# Reviewing a nanobody against a fish immunoglobulin domain-containing protein

The starting design is a nanobody that lays its third binding loop, CDR3, along strands of an immunoglobulin domain-containing protein from Sinocyclocheilus anshuiensis.

Target sequence: HEGKTLSVIEGETVPLHPSGTEIIKEDNIRWLFNKSPLAQIKRNPPAPVIVLLDRFKQRLDWNENLGPLIIKNIQIKDSGFYELQIIRSENNIQTLEIFSVTVYAKTDQIKMKEAKEGGSVTLETGVTGIQKDDEILWKFGLEYSHIAAIQGGKKKTPTFGAGWRYRCRLKLDENGSLTIRNIRPMDTGFYVLHITRRGNTSLHLFIVKISSE

Starting nanobody: QVQLVESGGGLVQAGGSLRLSCAVSGRTLSIAAVGWFRQAPGKEREFVAGINWIGDSTYVADSAKGRFTISRDNAKNSVYLQMDSLKPEDTALYYCAATLIFTNTPPKPVDYYSYWGQGTQVTVSS

The predicted pose of the binder on its target:
Amino acid sequence: HEGKTLSVIEGETVPLHPSGTEIIKEDNIRWLFNKSPLAQIKRNPPAPVIVLLDRFKQRLDWNENLGPLIIKNIQIKDSGFYELQIIRSENNIQTLEIFSVTVYAKTDQIKMKEAKEGGSVTLETGVTGIQKDDEILWKFGLEYSHIAAIQGGKKKTPTFGAGWRYRCRLKLDENGSLTIRNIRPMDTGFYVLHITRRGNTSLHLFIVKISSE
Amino acid sequence: QVQLVESGGGLVQAGGSLRLSCAVSGRTLSIAAVGWFRQAPGKEREFVAGINWIGDSTYVADSAKGRFTISRDNAKNSVYLQMDSLKPEDTALYYCAATLIFTNTPPKPVDYYSYWGQGTQVTVSS
């Protein structure tokens, strides 16, 4: 039914709580990770969770009363889509819910930026000397919407989709720092910066907020 | 790394008001949301209200809707639960808690919350 989007810093324990209650106690439950089998749970009689994907071994738990799949010590490579299925037979498989999980690297600092409505805010990359093989990507929100980039030495902002909501209020400088002019309440939230140099990507989280009335 | 300290509990007559405070300290920039939970004797901890640490998103449980208001004071790193029109069934130990999991609205399930205060008692006499 309803999908959920979660963002979390690596190392945390993440419960994936189904919102539906149409699971009966005879149903077998399967979790997929990026469409691959992740775990299988038999419900009658109850049994320990069977972990099907090796890199998740010893990191998954199941609470049969509340129904969450619990992912311990979540890692960046665990980012992806987690799909909950009820399996009644080979030909009777029902998807109940899909979770989108984004895992960010630990940082000692999440950068806070504040502005009054109508003002400007600048999110600085902290890098200089951008080369043609370097990449700067700016994404917004839990939906991970692309809003600005430097790729191949060229600045790019999309003209529709998430970029359209800004209506030319975005500016990238030569170092990939992002300025948002005429900031609106709809612009508040999480901004994720991807910096890729020589195939190495670092992730940086900015939180933009508007001063309340 | 994150510490939460509740205050403001006490004894109050039915129909009265209390304001609970939650002082948050430590590495507060990693916090996604703060929630208030309560636990009556013999019952499980239940969600009362939550507020995103950044932004204006709040959520108040149905049992408290219209009576309780959650707010935040960024200058003091504090979250407040204003409880009006209190009823005897509001009697419980009230906890504030922080989650590091970012969602659009404060999550209700207790296991999303990694850091917990010690609790402050609210007792509503009839």

Residues are numbered sequentially along each chain, not by an antibody scheme. All structures are computed rather than measured, and each reported effect rests on how a prediction rates the interface.

In CDR3, Phe102 pairs its backbone with that of target Ser7 and rests against target Phe190, while binder Ile101 touches target Leu6 and Val14. Binder Pro109, Asp111 and Tyr112 gather around target His17. From the other loops, Leu29 and Ile54 meet target Met112, and Ile54 also reaches target Ile207 and Lys209. That lysine lies near the like charge of binder framework residue Arg72.

Each variant is built from the best design so far and compared with it.

## Leu29→Glu + Ile54→Leu + Phe102→Arg

These swaps are predicted to impair binding severely, and the nanobody has no reliable placement. Charged side chains replace hydrophobic ones facing target Met112 and Phe190. Burying charge there is probably costly, although no single swap can be blamed.

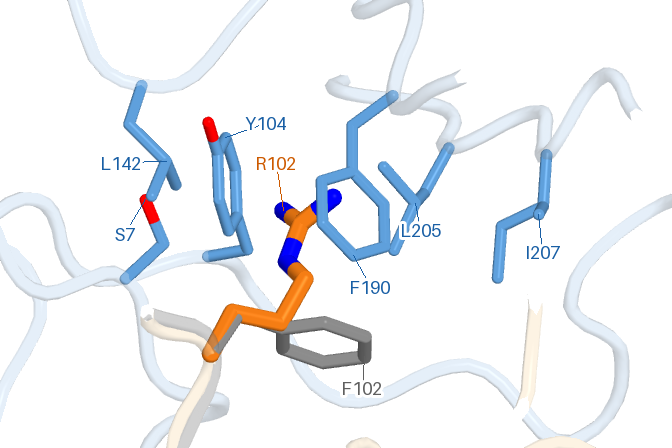
Phe102→Arg is overlaid on the earlier pose near target Ser7 and Phe190, with the old side chain gray, the new one orange and target residues blue. Throughout, dashed lines are the polar contacts of just the one model drawn; a bond that most other predictions lack is treated as absent in the text.

## Leu100→Asn + Pro109→Ser + Tyr112→His

Predicted binding falls far below that of the start, with no dependable pose. Binder Leu100 only grazes the target, so the likelier losses are the proline and tyrosine packing against target His17, and the tyrosine's hydrogen bond to the backbone of target Pro15.

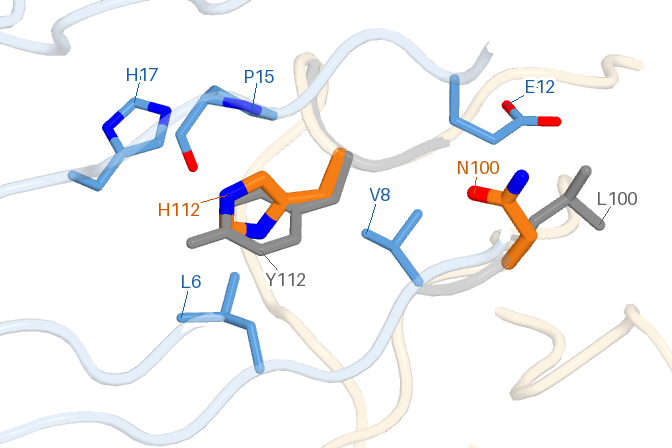
Tyr112→His and Leu100→Asn are overlaid on the earlier pose near target Glu12, Pro15 and His17.

## Ile101→Met + Thr105→Ile + Pro109→His

This variant is predicted to improve binding, and all three swaps carry forward. The longer, flexible Met101 keeps target Val14 and trades target Leu6 for Val8 and Pro15. Where Thr105 has no lasting contact, Ile105 lies against target Lys4, Leu6 and Phe99. His109 takes over the proline's contact with target His17.

Nearby, binder Thr103 and Asn104 gain hydrogen bonds to the target backbone at Thr5 and Gly3, respectively. Phe102 exchanges packing on target Ser7 for target Ile110, while Tyr112 loses its contact with target Leu6 and its bond to target Pro15. Wider hydrophobic coverage and added backbone bonding plausibly outweigh those losses, but the credit belongs to the set.

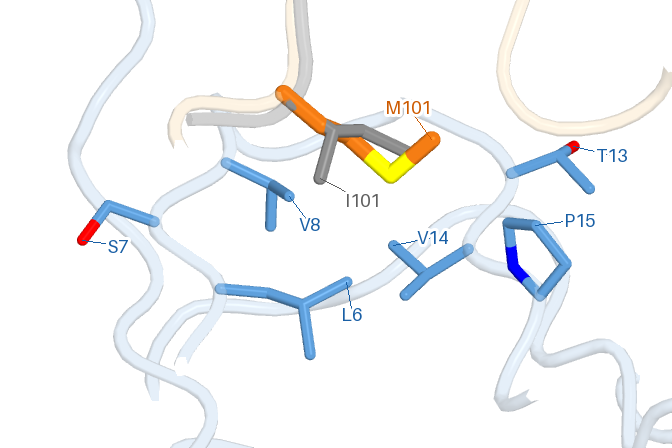
Ile101→Met is shown beside target Leu6, Val8, Val14 and Pro15.

## Leu29→Tyr + Phe102→Trp + Tyr112→Asp

Against the new best design so far, this combination is predicted to impair binding sharply, and no clear pose emerges. Tryptophan may be too bulky for the phenylalanine's place among target Ile110, Phe190 and Ile207. Aspartate also removes the ring covering target Pro15 and His17.

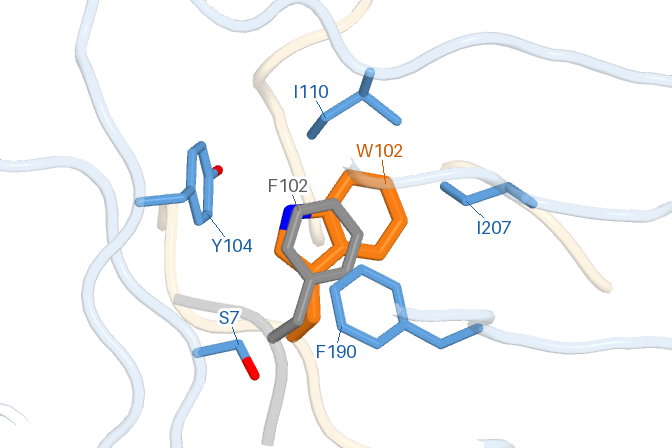
Phe102→Trp is overlaid on the earlier pose among target Ile110, Phe190 and Ile207.

## Leu29→Phe + Phe102→Asp + Ile105→Val

A large loss of binding is predicted, with the nanobody's position unresolved. Aspartate would bring a charge to the hydrophobic patch around target Phe190, and valine would shorten the reach toward target Leu6 and Phe99. The charge seems the harsher change.

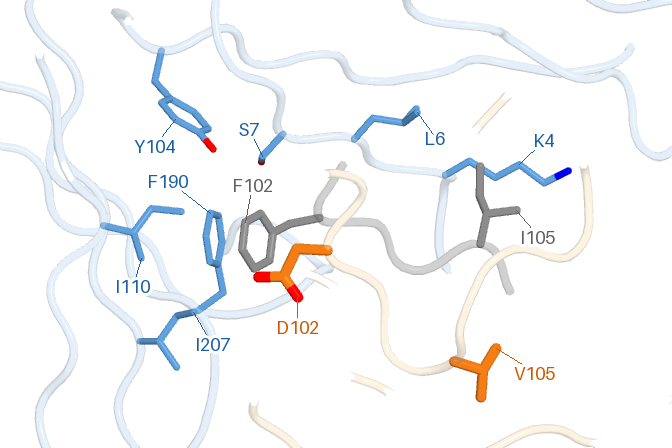
Phe102→Asp and Ile105→Val are overlaid on the earlier pose near target Lys4, Leu6 and Phe190.

## Thr103→Gln + His109→Leu + Asp111→Thr

These swaps are predicted to impair binding, though the nanobody stays docked. Gln103 still touches target Leu6 but lacks the hydrogen bond to the backbone of target Thr5. Leu109 and Thr111 both hold target His17, the threonine keeping a hydrogen bond while losing contact with target Pro15.

Unchanged residues shift too: Ile105 leaves target Leu6 and Phe99, and Phe102 leaves target Ile110. New packing on target Thr5 and Ser7 apparently does not compensate.

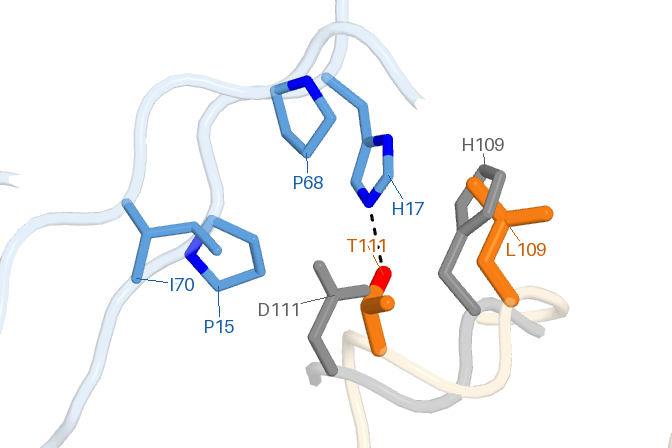
Asp111→Thr and His109→Leu are shown beside target Pro15, His17 and Pro68.

## Leu100→Lys + Phe102→His + Asp111→Tyr

Modelled binding is greatly impaired, and the pose is uncertain. Histidine keeps a ring at binder position 102 but is smaller and more polar, probably a poor match for target Ile110 and Ile207. Tyrosine may be too large to reproduce the aspartate's hydrogen bond to target His17.

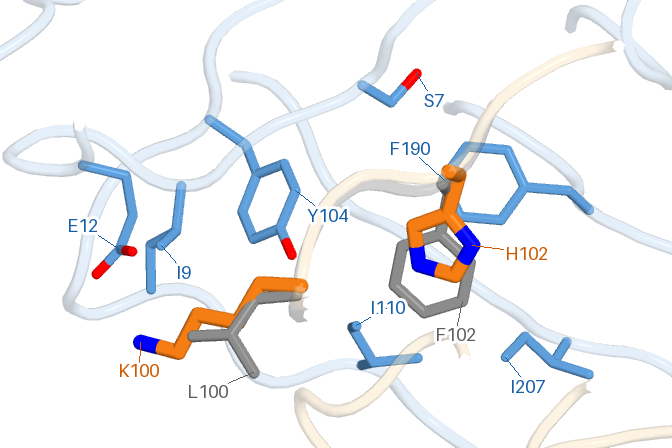
Phe102→His and Leu100→Lys are overlaid on the earlier pose near target Ser7, Glu12 and Phe190.

## Ile54→Leu + Tyr112→Gly + Ser114→Gln

This set is predicted to impair binding heavily, leaving no trustworthy placement. Glycine removes the side chain lying on target Pro15 and His17 and may loosen CDR3. Leucine also alters the shape offered to target Ile207, whereas the replaced Ser114 only brushes target Glu12.

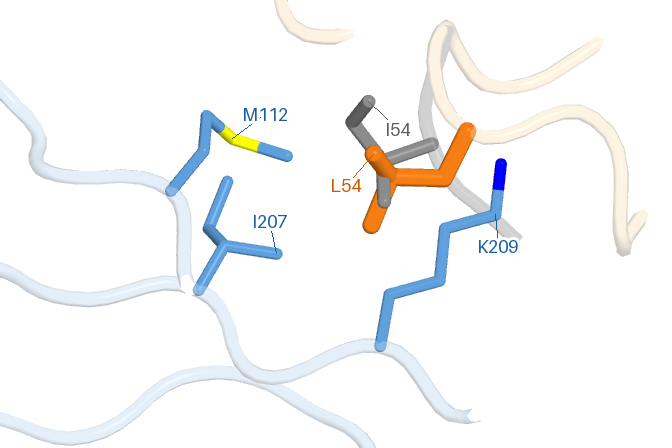
Ile54→Leu is overlaid on the earlier pose beside target Met112, Ile207 and Lys209.

## Leu29→Ile + Phe102→Trp + His109→Arg

The prediction is a steep drop in binding, without a settled pose. Tryptophan fares poorly with different companions this time, which supports a size limit near target Phe190 without proving it. A long, charged arginine may also fit less well against target His17.

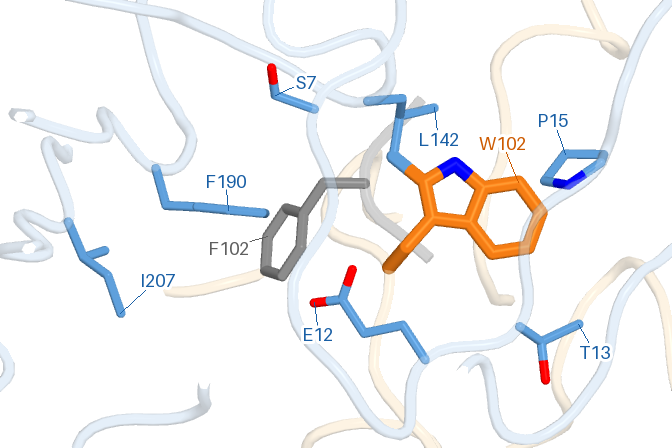
Phe102→Trp is shown with target Ser7, Leu142, Phe190 and Ile207.

## Phe102→Leu + Thr103→Ser + Ile105→Glu

Together these are predicted to impair binding severely, and the new contacts cannot be assigned reliably. Leucine stays hydrophobic but offers target Phe190 no flat ring. Serine drops a methyl group near target Leu6, and glutamate brings charge to the same largely nonpolar surface.

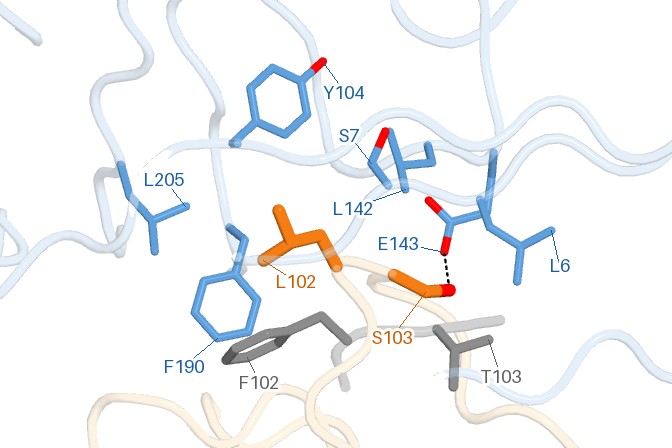
Phe102→Leu and Thr103→Ser are shown with target Leu6, Ser7 and Phe190.

## Leu29→Ile + Asp111→Glu + Tyr112→Phe

Binding is predicted to be much weaker, with no convincing pose, although each swap is chemically conservative. Glutamate's extra carbon could misplace the bond to target His17, phenylalanine lacks the tyrosine hydroxyl, and isoleucine branches differently beside target Met112. The contacts do not explain so large a loss.

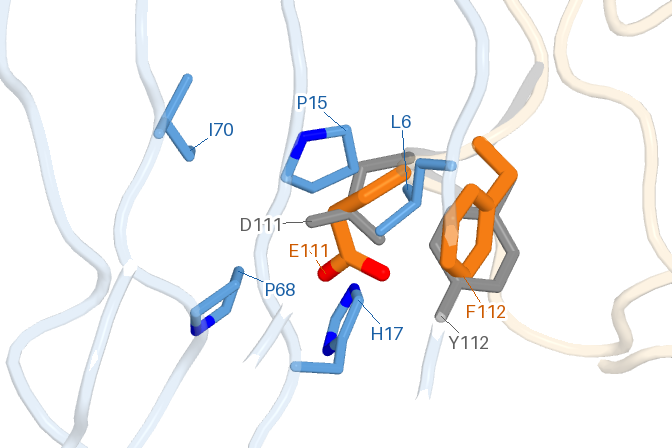
Asp111→Glu and Tyr112→Phe are overlaid on the earlier pose near target Pro15 and His17.

## Ser30→Asn + Asn104→Lys + Tyr112→Asn

This variant is predicted to impair binding greatly and finds no firm placement. Binder Asn104 hydrogen-bonds to the target backbone at Gly3 and Thr5. Lysine may disturb that arrangement and would put positive charge near target Lys4, while the swap at 112 removes the ring against target Pro15.

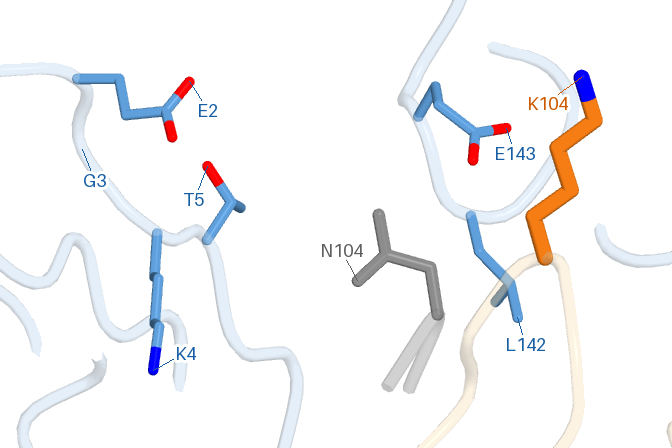
Asn104→Lys is shown with target Gly3, Lys4, Thr5 and Glu143.

## Ile54→Val + Phe102→Val + Ser114→Arg

Computed binding suffers badly, and the docking is unreliable. Binder Ile54 and Phe102 both touch target Ile207, so shrinking them together probably leaves that patch underfilled. Any attraction between the arginine and target Glu12 is not enough to rescue the variant.

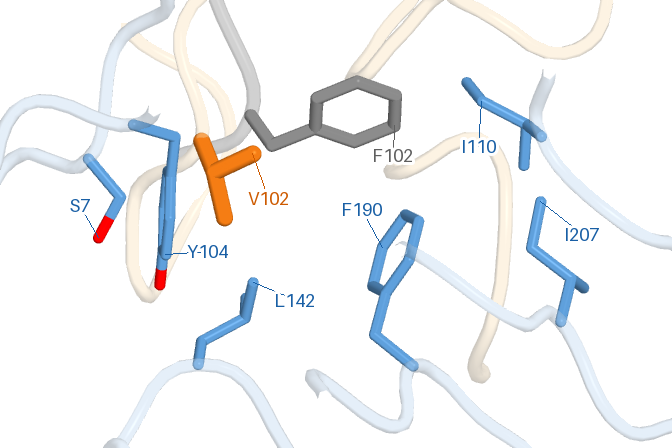
Phe102→Val is shown with target Ile110, Phe190 and Ile207.

## Asn104→Trp + Ile105→Leu + Tyr115→Thr

These swaps are predicted to impair binding sharply, with no well-defined pose. Tryptophan replaces a compact amide where CDR3 bonds to the target backbone, so crowding is plausible. Leucine reshapes the contact with target Leu6 and Phe99. Binder Tyr115 has no regular target partner but could support the loop.

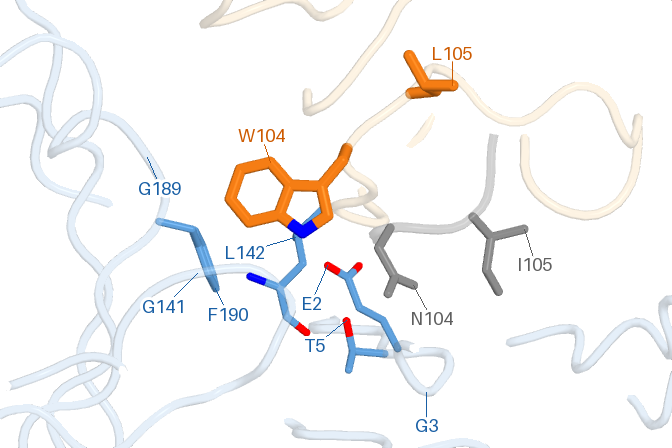
Asn104→Trp and Ile105→Leu are overlaid on the earlier pose near target Gly3, Thr5 and Leu142.

## Leu29→Ile + Ile105→Glu + Asp111→Val

A major impairment of binding is predicted, and no pose can be trusted. Two contacts have their chemistry reversed: glutamate would face the nonpolar target Leu6 and Phe99, while valine's side chain cannot hydrogen-bond to target His17. Either mismatch could contribute.

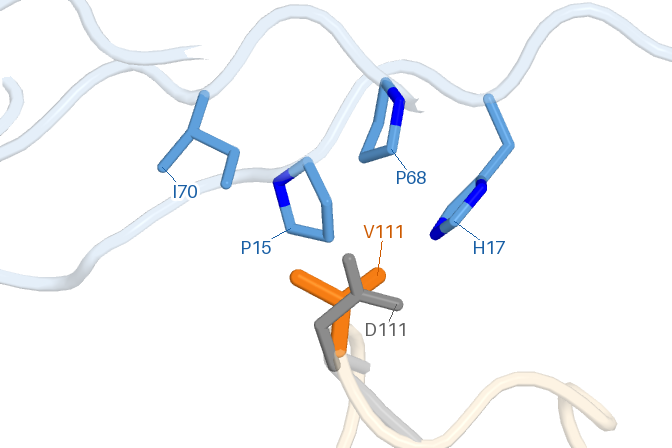
Asp111→Val is overlaid on the earlier pose beside target Pro15 and His17.

## Leu29→Thr + Lys108→Tyr + Val110→Thr

This combination is predicted to improve binding and becomes the best design so far, with all three swaps kept. Thr29 touches target Met112 as leucine does, and binder positions 108 and 110 make no consistent target contact before or after. The contacts therefore do not explain the gain, though an indirect effect on loop shape is possible.

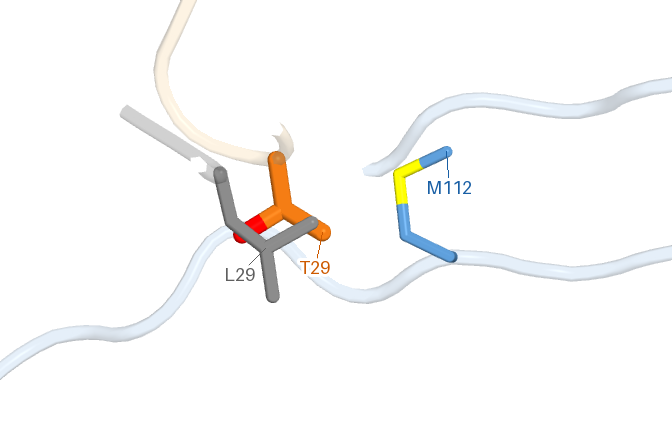
Leu29→Thr is shown beside target Met112.

## Thr29→Ser + Gly55→Ser + Ile105→Thr

The variant is predicted to impair binding while remaining docked. Ser29 only skims target Met112, and position 55 still lacks a stable partner. Thr105 gives up target Leu6 and Phe99 and scarcely reaches target Lys4. Binder Thr103 loses its bond to target Thr5, and Asn104 gains packing there but loses its hydrogen bond and packing with target Glu143. Reduced nonpolar contact at 29 and 105 is a likely cause.

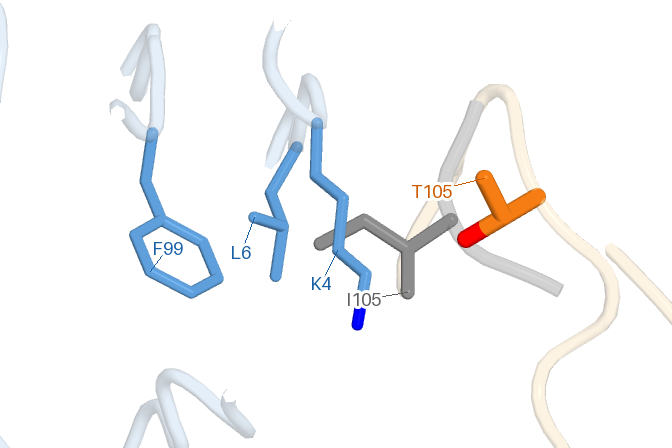
Ile105→Thr is shown beside target Lys4, Leu6 and Phe99.

## Phe102→Ser + His109→Lys + Asp111→Asn

Predicted binding is far poorer, and the nanobody has no credible placement. Serine would leave most of the patch around target Phe190 uncovered. The other swaps add a positive charge and remove a negative one beside target His17, which may compound the loss.

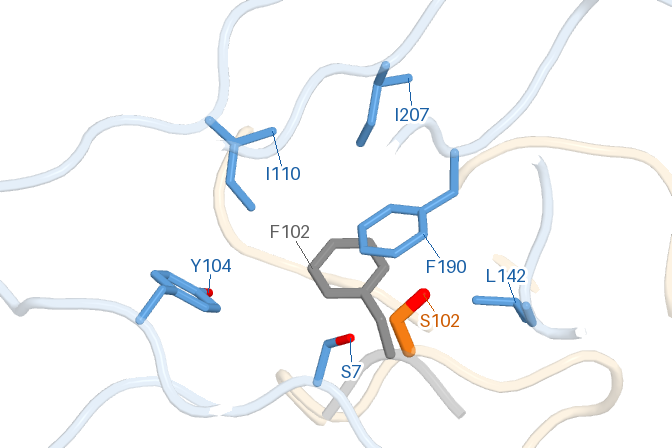
Phe102→Ser is overlaid on the earlier pose among target Ile110, Phe190 and Ile207.

## Ile101→Met + Thr105→Ile + Pro109→His + Leu29→Thr + Lys108→Tyr + Val110→Thr

The best design overall carries these six swaps. It is predicted to bind far better than the start, with moderate confidence in the modelled interface.

Final nanobody: QVQLVESGGGLVQAGGSLRLSCAVSGRTTSIAAVGWFRQAPGKEREFVAGINWIGDSTYVADSAKGRFTISRDNAKNSVYLQMDSLKPEDTALYYCAATLMFTNIPPYHTDYYSYWGQGTQVTVSS

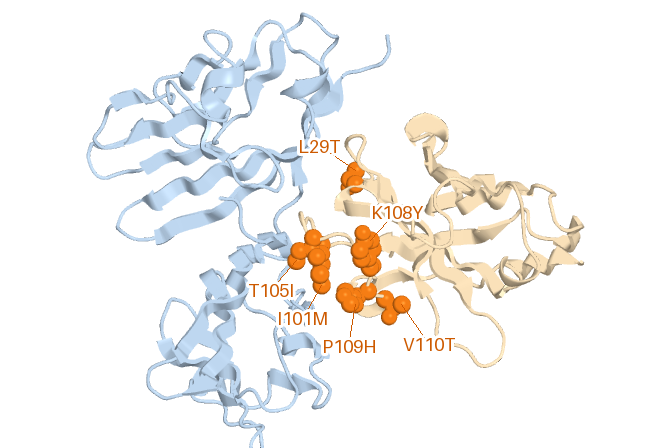
The whole final complex is shown with the target pale blue, the binder pale orange and side chains that differ from the start as orange spheres.

## What this target wants from a binder

The predictions favor a CDR3 that hydrogen-bonds to the target backbone at Gly3, Thr5 and Ser7, with hydrophobic side chains around those bonds. Binder Phe102 fits among target Ile110, Phe190 and Ile207, Met101 covers target Val8 and Pro15, and Ile105 covers target Leu6 and Phe99. Between them, compact polar Thr103 and Asn104 suit the close approach to the backbone.

Around target His17, the favored binder residues are His109, a short hydrogen-bonding Asp111 and an aromatic Tyr112, with Ser114 bonding to target Glu12. From the other loops, Thr29 and Ile54 add packing on target Met112 and Ile207, respectively.

The predictions argue against charge on the hydrophobic patches, bulk at binder position 104, and replacing Phe102 or Tyr112 even with similar residues. Because every swap is tested alongside others, these preferences are inferred from combinations.